Student: The target is a DUF3291 domain-containing protein from Actinomycetes.

Target sequence: MPPLPWRTKLPASPHQEYLVMASRLPLRSHRTIPRFLGLTMSVARQLEGTSGLVGYRLLAQPMRKTFWTLSAWTDRDALDAFVRTMPHLAVMGKLRTQMGPTRFTTWMAPGSALPIAWDDAMERLRRVPAPEGPASR

Starting minibinder: DDFDFEIDGDFVKNFEKYLEFFELMSRFMNSPELKEGISSDEIFDRFISILKENGVSEEQLEILEKFKESGGWKKLVEEVRKEIAQ

Co-folded model of the target and the binder:
């Protein structure tokens, strides 16, 4: 159960349930990868200051033009506030034309299951039907 | 798979250093030098020179050197050139 690279913000109670959100963010071009990384750093800085965040992980796959996010939250209101707050809101607006179909999903997990493994999150994201979900998290 | 990495606490602690690095890399990847048919090795050397002129840290330069040694730089230049030619 490595706690790294999961960036823990609040200790998780093993039996309490937390809201987990995962996303897959494909890019259309290798040329936009450096800019996307820079914007992702801005979002990570926002996460570091966000209330209700239990922990997060961010994965970059540059040769696949794909980025993945994972985060765990104390409740839905905390996640919703983060999604609507700058810079996350502005970053998604700037990136919209540079991304392919994004996917998102959420689920409840006990604190004992955190951090979520990438393989688990990716499998859940593969099962999300319909492309073109809005950037609403 | 090739060159996958996580953005961890060390990246975030050094936010300002990496933001400038990625911005310079972005401008370079959109420069006409990628169109010119120059070897990927020569393009790399030009990019390193630009980064040094802009005060990029030795730590960040090492990241690029490792990326080149692994074959990643050549592959990235090839993919960008395919996109330009389309």
């Amino acid at each position: 159960m490595p706690p790294l690279p999961w960036r823990t913000k609040l200790p998780a109670s093993p039996h309490q349930e937390y809201l987990v959100m995962a996303s897959r963010l494909p890019l259309r071009s290798h040329r936009t990868i450096p800019r996307f990384l820079g914007l992702t750093m801005s979002v990570a800085r926002q996460l570091e200051g966000t209330s209700g965040l239990v922990g997060y992980r961010l994965l970059a796959q540059p040769m696949r033009k794909t980025f993945w996010t994972l985060s765990a939250w104390t409740d839905r209101d905390a996640l919703d506030a983060f999604v609507r707050t700058m810079p996350h809101l502005a970053v998604m607006g700037k990136l919209r034309t540079q991304m392919g179909p994004t996917r998102f999903t959420t689920w409840m997990a006990p604190g004992s299951a955190l951090p979520i493994a990438w393989d688990d999150a990716m499998e859940r994201l593969r099962r999300v039907p319909a492309p073109e979900g809005p950037a609403s998290r | 798979d090739d060159f996958d990495f996580e953005i961890d606490g060390d990246f975030v602690k050094n936010f300002e250093k990496y933001l400038e690095f990625f911005e310079l890399m972005s401008r370079f990847m959109n420069s006409p030098e990628l169109k010119e048919g120059i070897s990927s090795d020569e393009i790399f050397d030009r990019f390193i020179s630009i980064l040094k002129e802009n005060g990029v840290s030795e730590e960040q330069l090492e990241i690029l050197e490792k990326f080149k040694e692994s074959g990643g730089w050549k592959k990235l230049v090839e993919e960008v050139r395919k996109e330009i030619a389309q």

Tutor: Every structure and outcome here is a computed prediction, not a measurement.

Student: What do the binder mutations F15L and E16D do?

Tutor: F15 rests against the target's M41, S42 and R45, while E16 only grazes R45. The pair is predicted to be helpful and gives the new parent, the design we build on. L15 keeps M41 and R45, and D16 forms a salt bridge with R45, which may explain the gain.

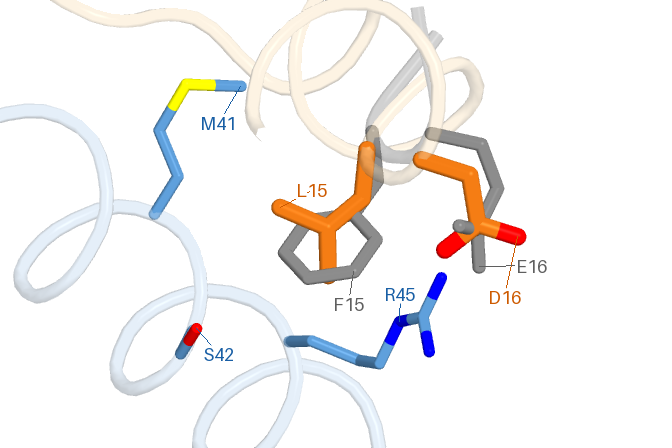
F15L and E16D beside target M41, S42 and R45, with old side chains gray, new ones orange and target residues blue. Here and below, any dashes link polar atoms that lie close in one sampled model; the text follows the consensus of the predictions, so the two can differ.

Student: What about F5I, L15Y and S49K?

Tutor: F5 contacts target L37, A60 and P62, L15 meets M41 and R45, and S49 has no lasting contact. This round is predicted to be harmless, and the parent stays. I5 keeps only its backbone hydrogen bond to target A60, while Y15 bonds to the backbone of A44 and R45, perhaps compensating.

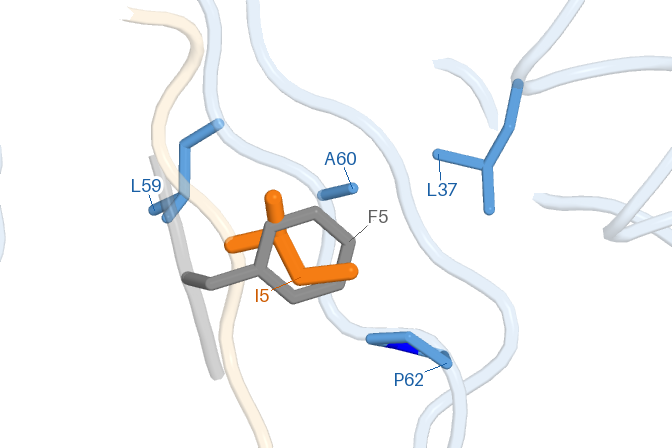
F5I beside target L37, A60 and P62.

Student: And L19F with E83D?

Tutor: L19 lies against target G38; E83 hydrogen-bonds to target S29 and H30 and pairs with K65. The combination is predicted to be harmful. The shorter D83 keeps the hydrogen bonds but loses the packing and salt bridge, a plausible cause, though F19, still against G38, could contribute.

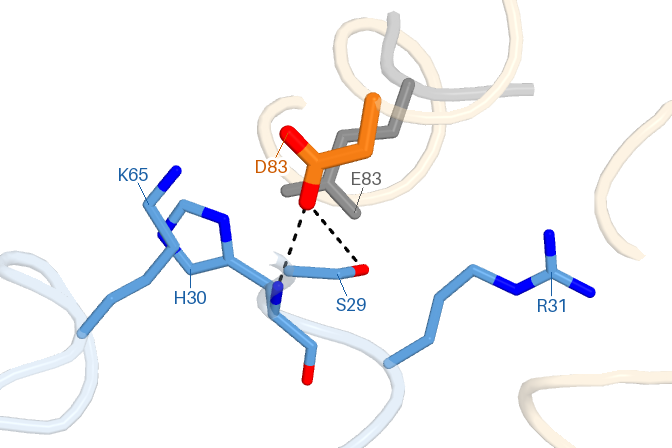
E83D near target S29, H30 and K65.

Student: How do L15N and I84A fare?

Tutor: L15 sits on target M41 and R45, and I84 just brushes R31. Predicted to be harmless, these mutations aren't kept. N15 loses the packing, but a new salt bridge from binder D10 to target R7 may offset that.

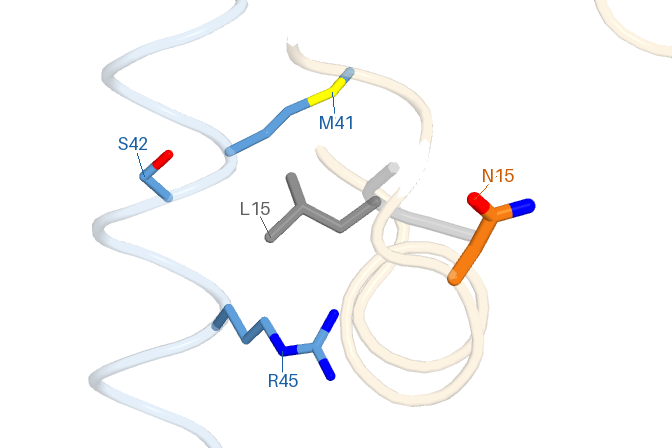
L15N facing target M41, S42 and R45.

Student: What happens with M25I, E83P and I84V?

Tutor: M25 touches target P34, E83 holds S29, H30 and K65, and I84 grazes R31. The set is predicted to be very harmful, leaving no reliable placement for the binder. Proline may disrupt helix 5 while removing the glutamate's bonds, but its effect isn't isolated.

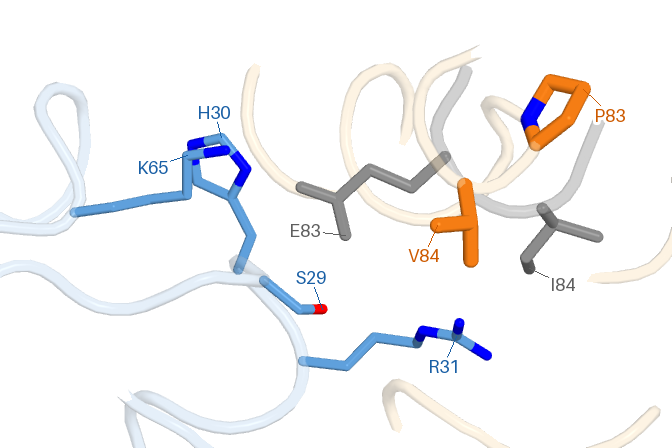
E83P and I84V, overlaid on the parent's pose, near target S29, H30, R31 and K65.

Student: And E6S with L15D?

Tutor: E6, in the binder's opening loop, contacts target P5 and L59, pairs with R57 and hydrogen-bonds to W118; L15 meets M41 and R45. Replacing both is predicted to be harmful. D15 gains a salt bridge to target R45, but S6 hardly reaches the target, which probably outweighs it.

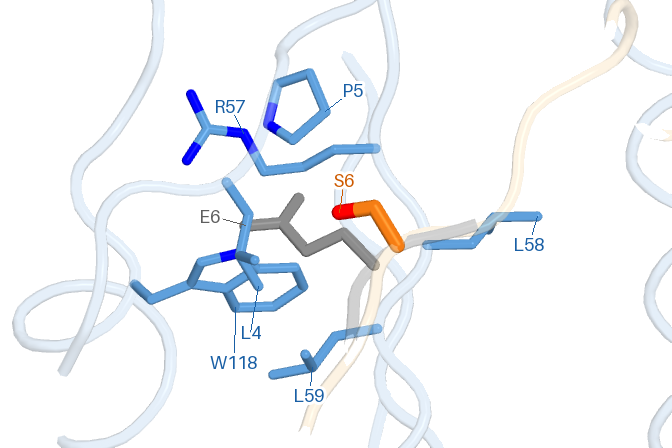
E6S among target P5, R57, L59 and W118.

Student: What of G9R and Y18F?

Tutor: G9 skims target R7 and E48, and Y18 leans on M41. They are predicted to be harmless, so the parent stands. F18 still meets target M41, and R9 forms a salt bridge with E48; the contacts don't explain why that brings no gain.

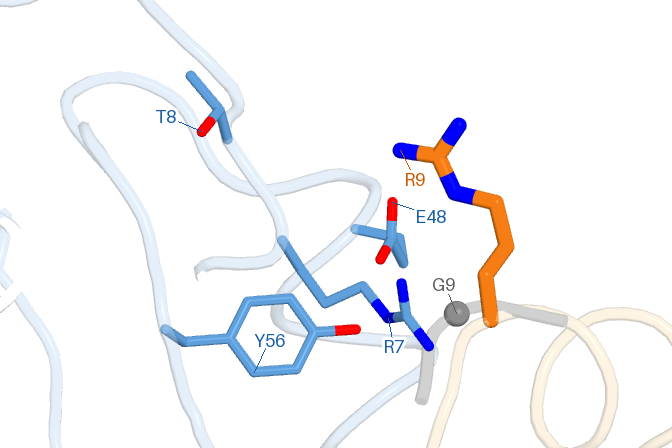
G9R near target R7 and E48.

Student: How about V12L, L15Y and S49K?

Tutor: V12 contacts target A44 and R45, L15 meets M41 and R45, and S49 has no steady partner. This round is predicted to be helpful, and all three carry forward. L12 reaches target R7, A44 and E48, while Y15 covers M41, S42 and R45 and hydrogen-bonds to S42. Fuller packing by helix 1 likely outweighs the loss of binder D16's salt bridge; K49 adds no stable contact.

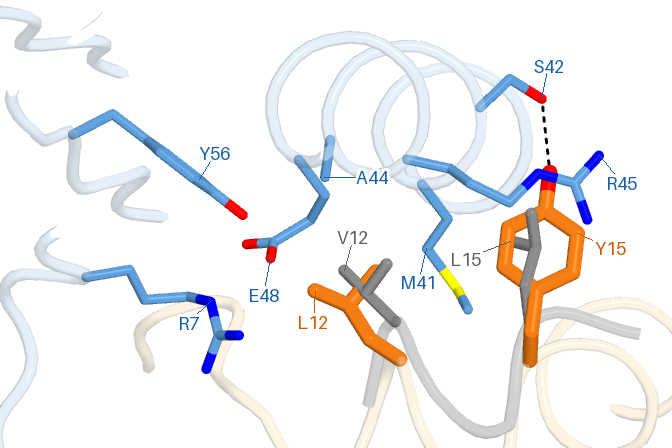
V12L and L15Y against target R7, M41, S42, A44, R45 and E48.

Student: What do L12V, M25A and R46K do?

Tutor: L12 touches target R7, A44 and E48, M25 touches P34, and R46 has no lasting contact. The trio is predicted to be harmless and isn't adopted. V12 trades target R7 for R45, and A25 still reaches P34, suggesting a small side chain suffices there.

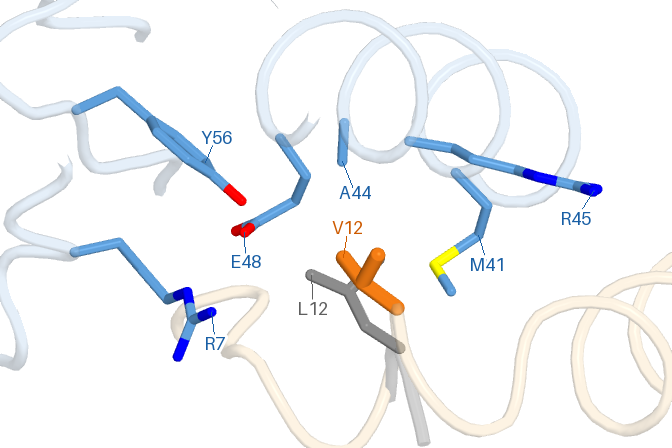
L12V beside target R7, A44, R45 and E48.

Student: And D1S with F5I?

Tutor: D1 grazes target M63, and F5 nestles against L37, A60 and P62. Together the mutations are predicted to be harmful. I5 again keeps the backbone bond without the packing, so isoleucine seems unable to fill the ring's place.

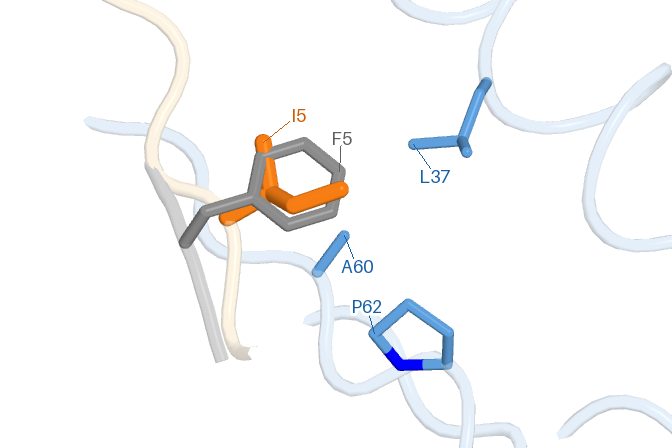
F5I facing target L37, A60 and P62.

Student: What about D2Q and M29H?

Tutor: D2 forms a salt bridge with target R64; M29 rests on P34 and makes a backbone hydrogen bond to R31. This pair is predicted to be severely harmful. No dependable complex emerges, so losing either the charge pair or the nonpolar contact could be responsible.

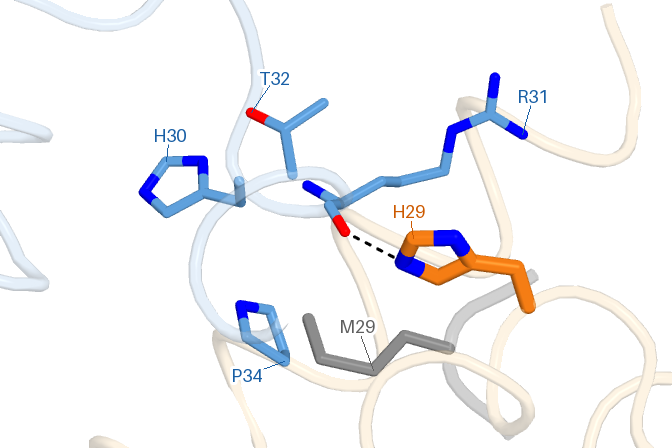
M29H near target R31 and P34.

Student: How do Y15N, S26L and N30L fare?

Tutor: Y15 covers target M41, S42 and R45, S26 skims P34 and R35, and N30 brushes R31. They are predicted to be very harmful, and the binder's placement becomes uncertain. Asparagine at binder position 15 is tolerated in an earlier round, so the new leucines may share the blame.

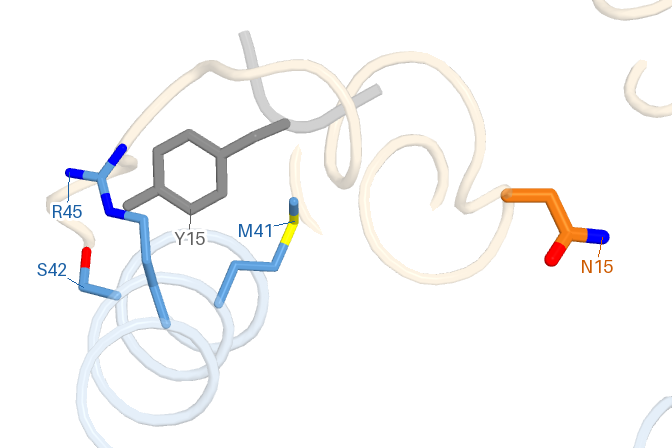
Y15N, overlaid on the parent's pose, beside target M41, S42 and R45.

Student: And V80Q with E83Q?

Tutor: V80 lies against target R31, and E83 engages S29, H30 and K65. The round is predicted to be strongly harmful, with no trustworthy pose. Removing a nonpolar contact and a negative charge together may unseat helix 5.

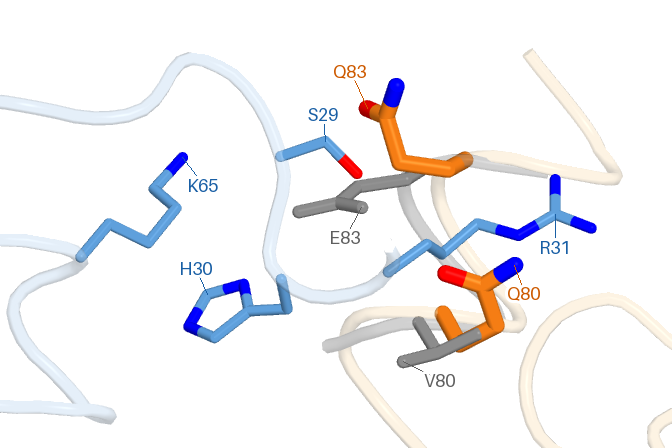
V80Q and E83Q, overlaid on the parent's pose, near target S29, H30, R31 and K65.

Student: What happens with E6A and G9L?

Tutor: E6 engages target P5, R57, L59 and W118, while G9 grazes R7. These mutations are predicted to be very harmful. A6 meets only target L4, L9 rests on R7, and binder I7 loses its backbone bond to target L58. As with E6S, this suggests the glutamate anchors the loop.

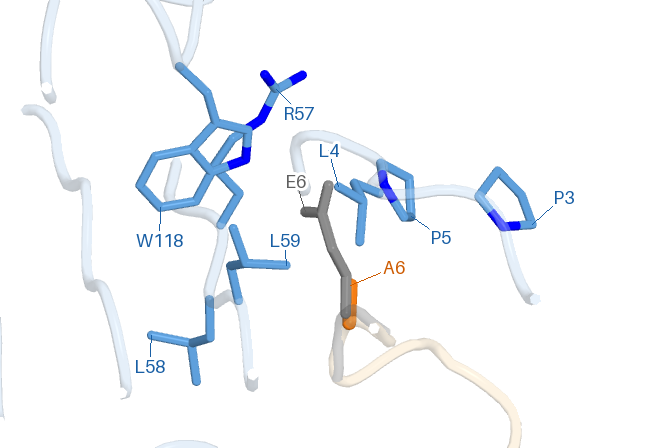
E6A among target L4, R57, L58 and W118.

Student: What of N30T and E79R?

Tutor: N30 brushes target R31, and E79 leans on H30. The changes are predicted to be harmless, leaving the parent in place. T30 makes a backbone hydrogen bond to target R31, and R79 bonds to M63's backbone, apparently without net benefit.

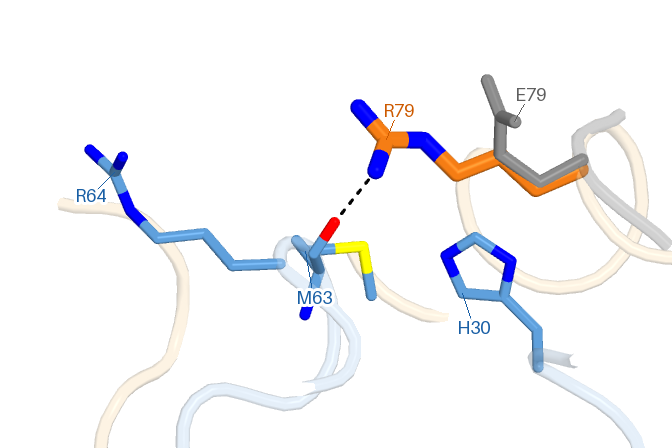
E79R near target H30, M63 and R64.

Student: And F11L with M25A?

Tutor: F11 sits on target M41, and M25 on P34. Predicted to be helpful, this pair makes the new parent. L11 only grazes target M41 and A25 keeps P34, while binder L76 gains target I33 and P34, and binder M29 gains packing against R31. Smaller side chains may let the helices settle closer, though neither mutation is tested alone.

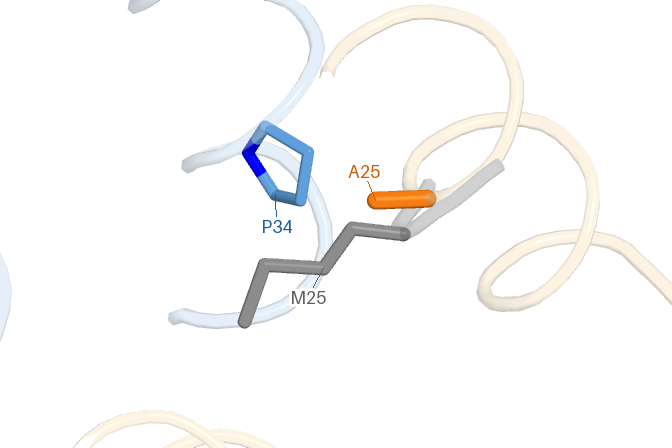
M25A beside target P34.

Student: How about F5I, L12V and A25M?

Tutor: F5 contacts target L37 and A60, L12 meets R7, A44 and E48, and A25 touches P34. The combination is predicted to be very harmful. I5 loses its packing, V12 loses target A44, and binder E6 slips off target P5 and L59. A loosened loop is a likely contributor, possibly alongside the restored methionine's bulk.

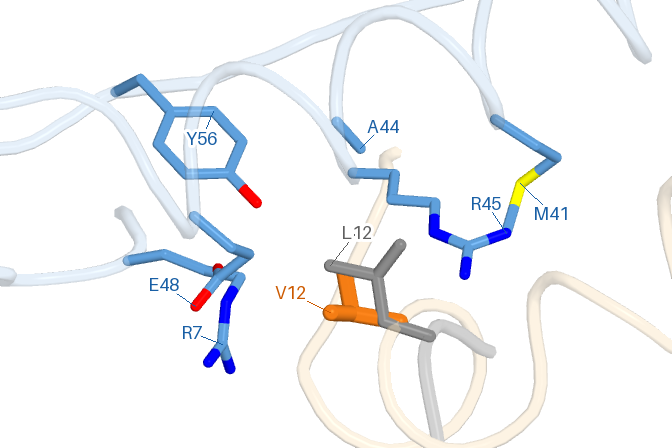
L12V near target R7, A44 and E48.

Student: What do L11F and L12V do?

Tutor: L11 skims target M41, and L12 spans R7, A44 and E48. This round is predicted to be harmful. F11 regains target M41, but V12 keeps only E48, and binder L76 loses target I33. Since valine is tolerated earlier alongside F11, the cost may lie in undoing the closer fit.

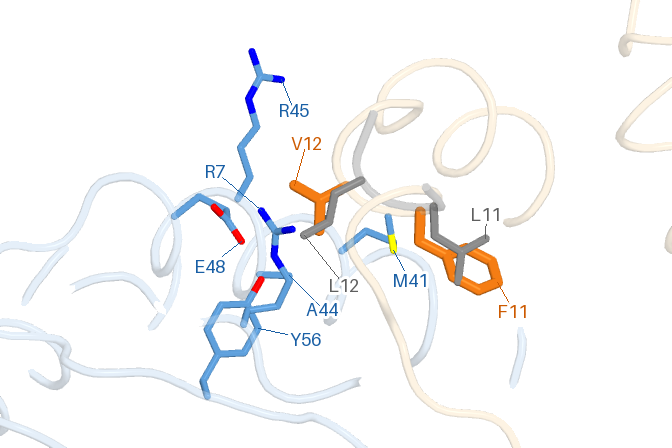
L11F and L12V against target R7, M41, A44 and E48.

Student: Which design is best overall?

Tutor: The one from the F11L and M25A round, predicted to bind far better than the start, with a confidently modelled interface. It carries F11L, V12L, F15Y, E16D, M25A and S49K.

Final sequence: DDFDFEIDGDLLKNYDKYLEFFELASRFMNSPELKEGISSDEIFDRFIKILKENGVSEEQLEILEKFKESGGWKKLVEEVRKEIAQ

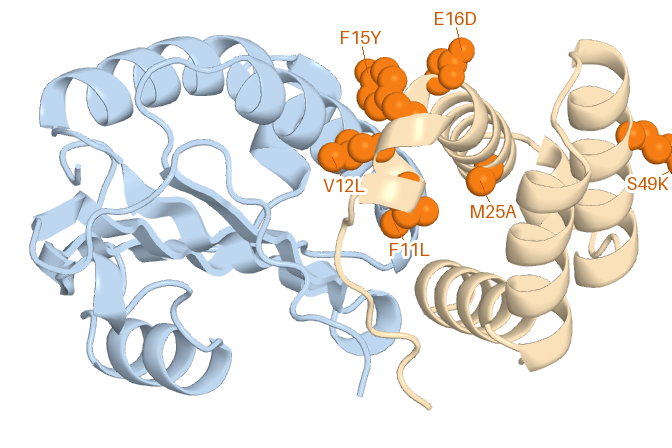
The final complex, with the target pale blue, the binder pale orange and side chains that differ from the start as orange spheres.

Student: So what does this target want from a binder?

Tutor: The predictions favor a loop whose positions 5 and 7 pair backbone to backbone with the target strand at A60 and L58. That loop does best with phenylalanine at 5, against target L37, and glutamate at 6, reaching target R57 and W118.

On binder helix 1, they favor leucine at 12 with tyrosine at 15, covering the target helix from M41 to E48, and the smaller pairing of L11 and A25, with M29 retained against target P34. On helix 5, they favor nonpolar L76 and V80, plus glutamate at 83 for target S29 and H30.

They argue against isoleucine at binder position 5, shortening E6, or replacing E83, and for caution at D2 and M29, though all of these were changed alongside other residues. Extra polar bonds bring no assured gain; the favored design keeps its anchors and packs closely between them.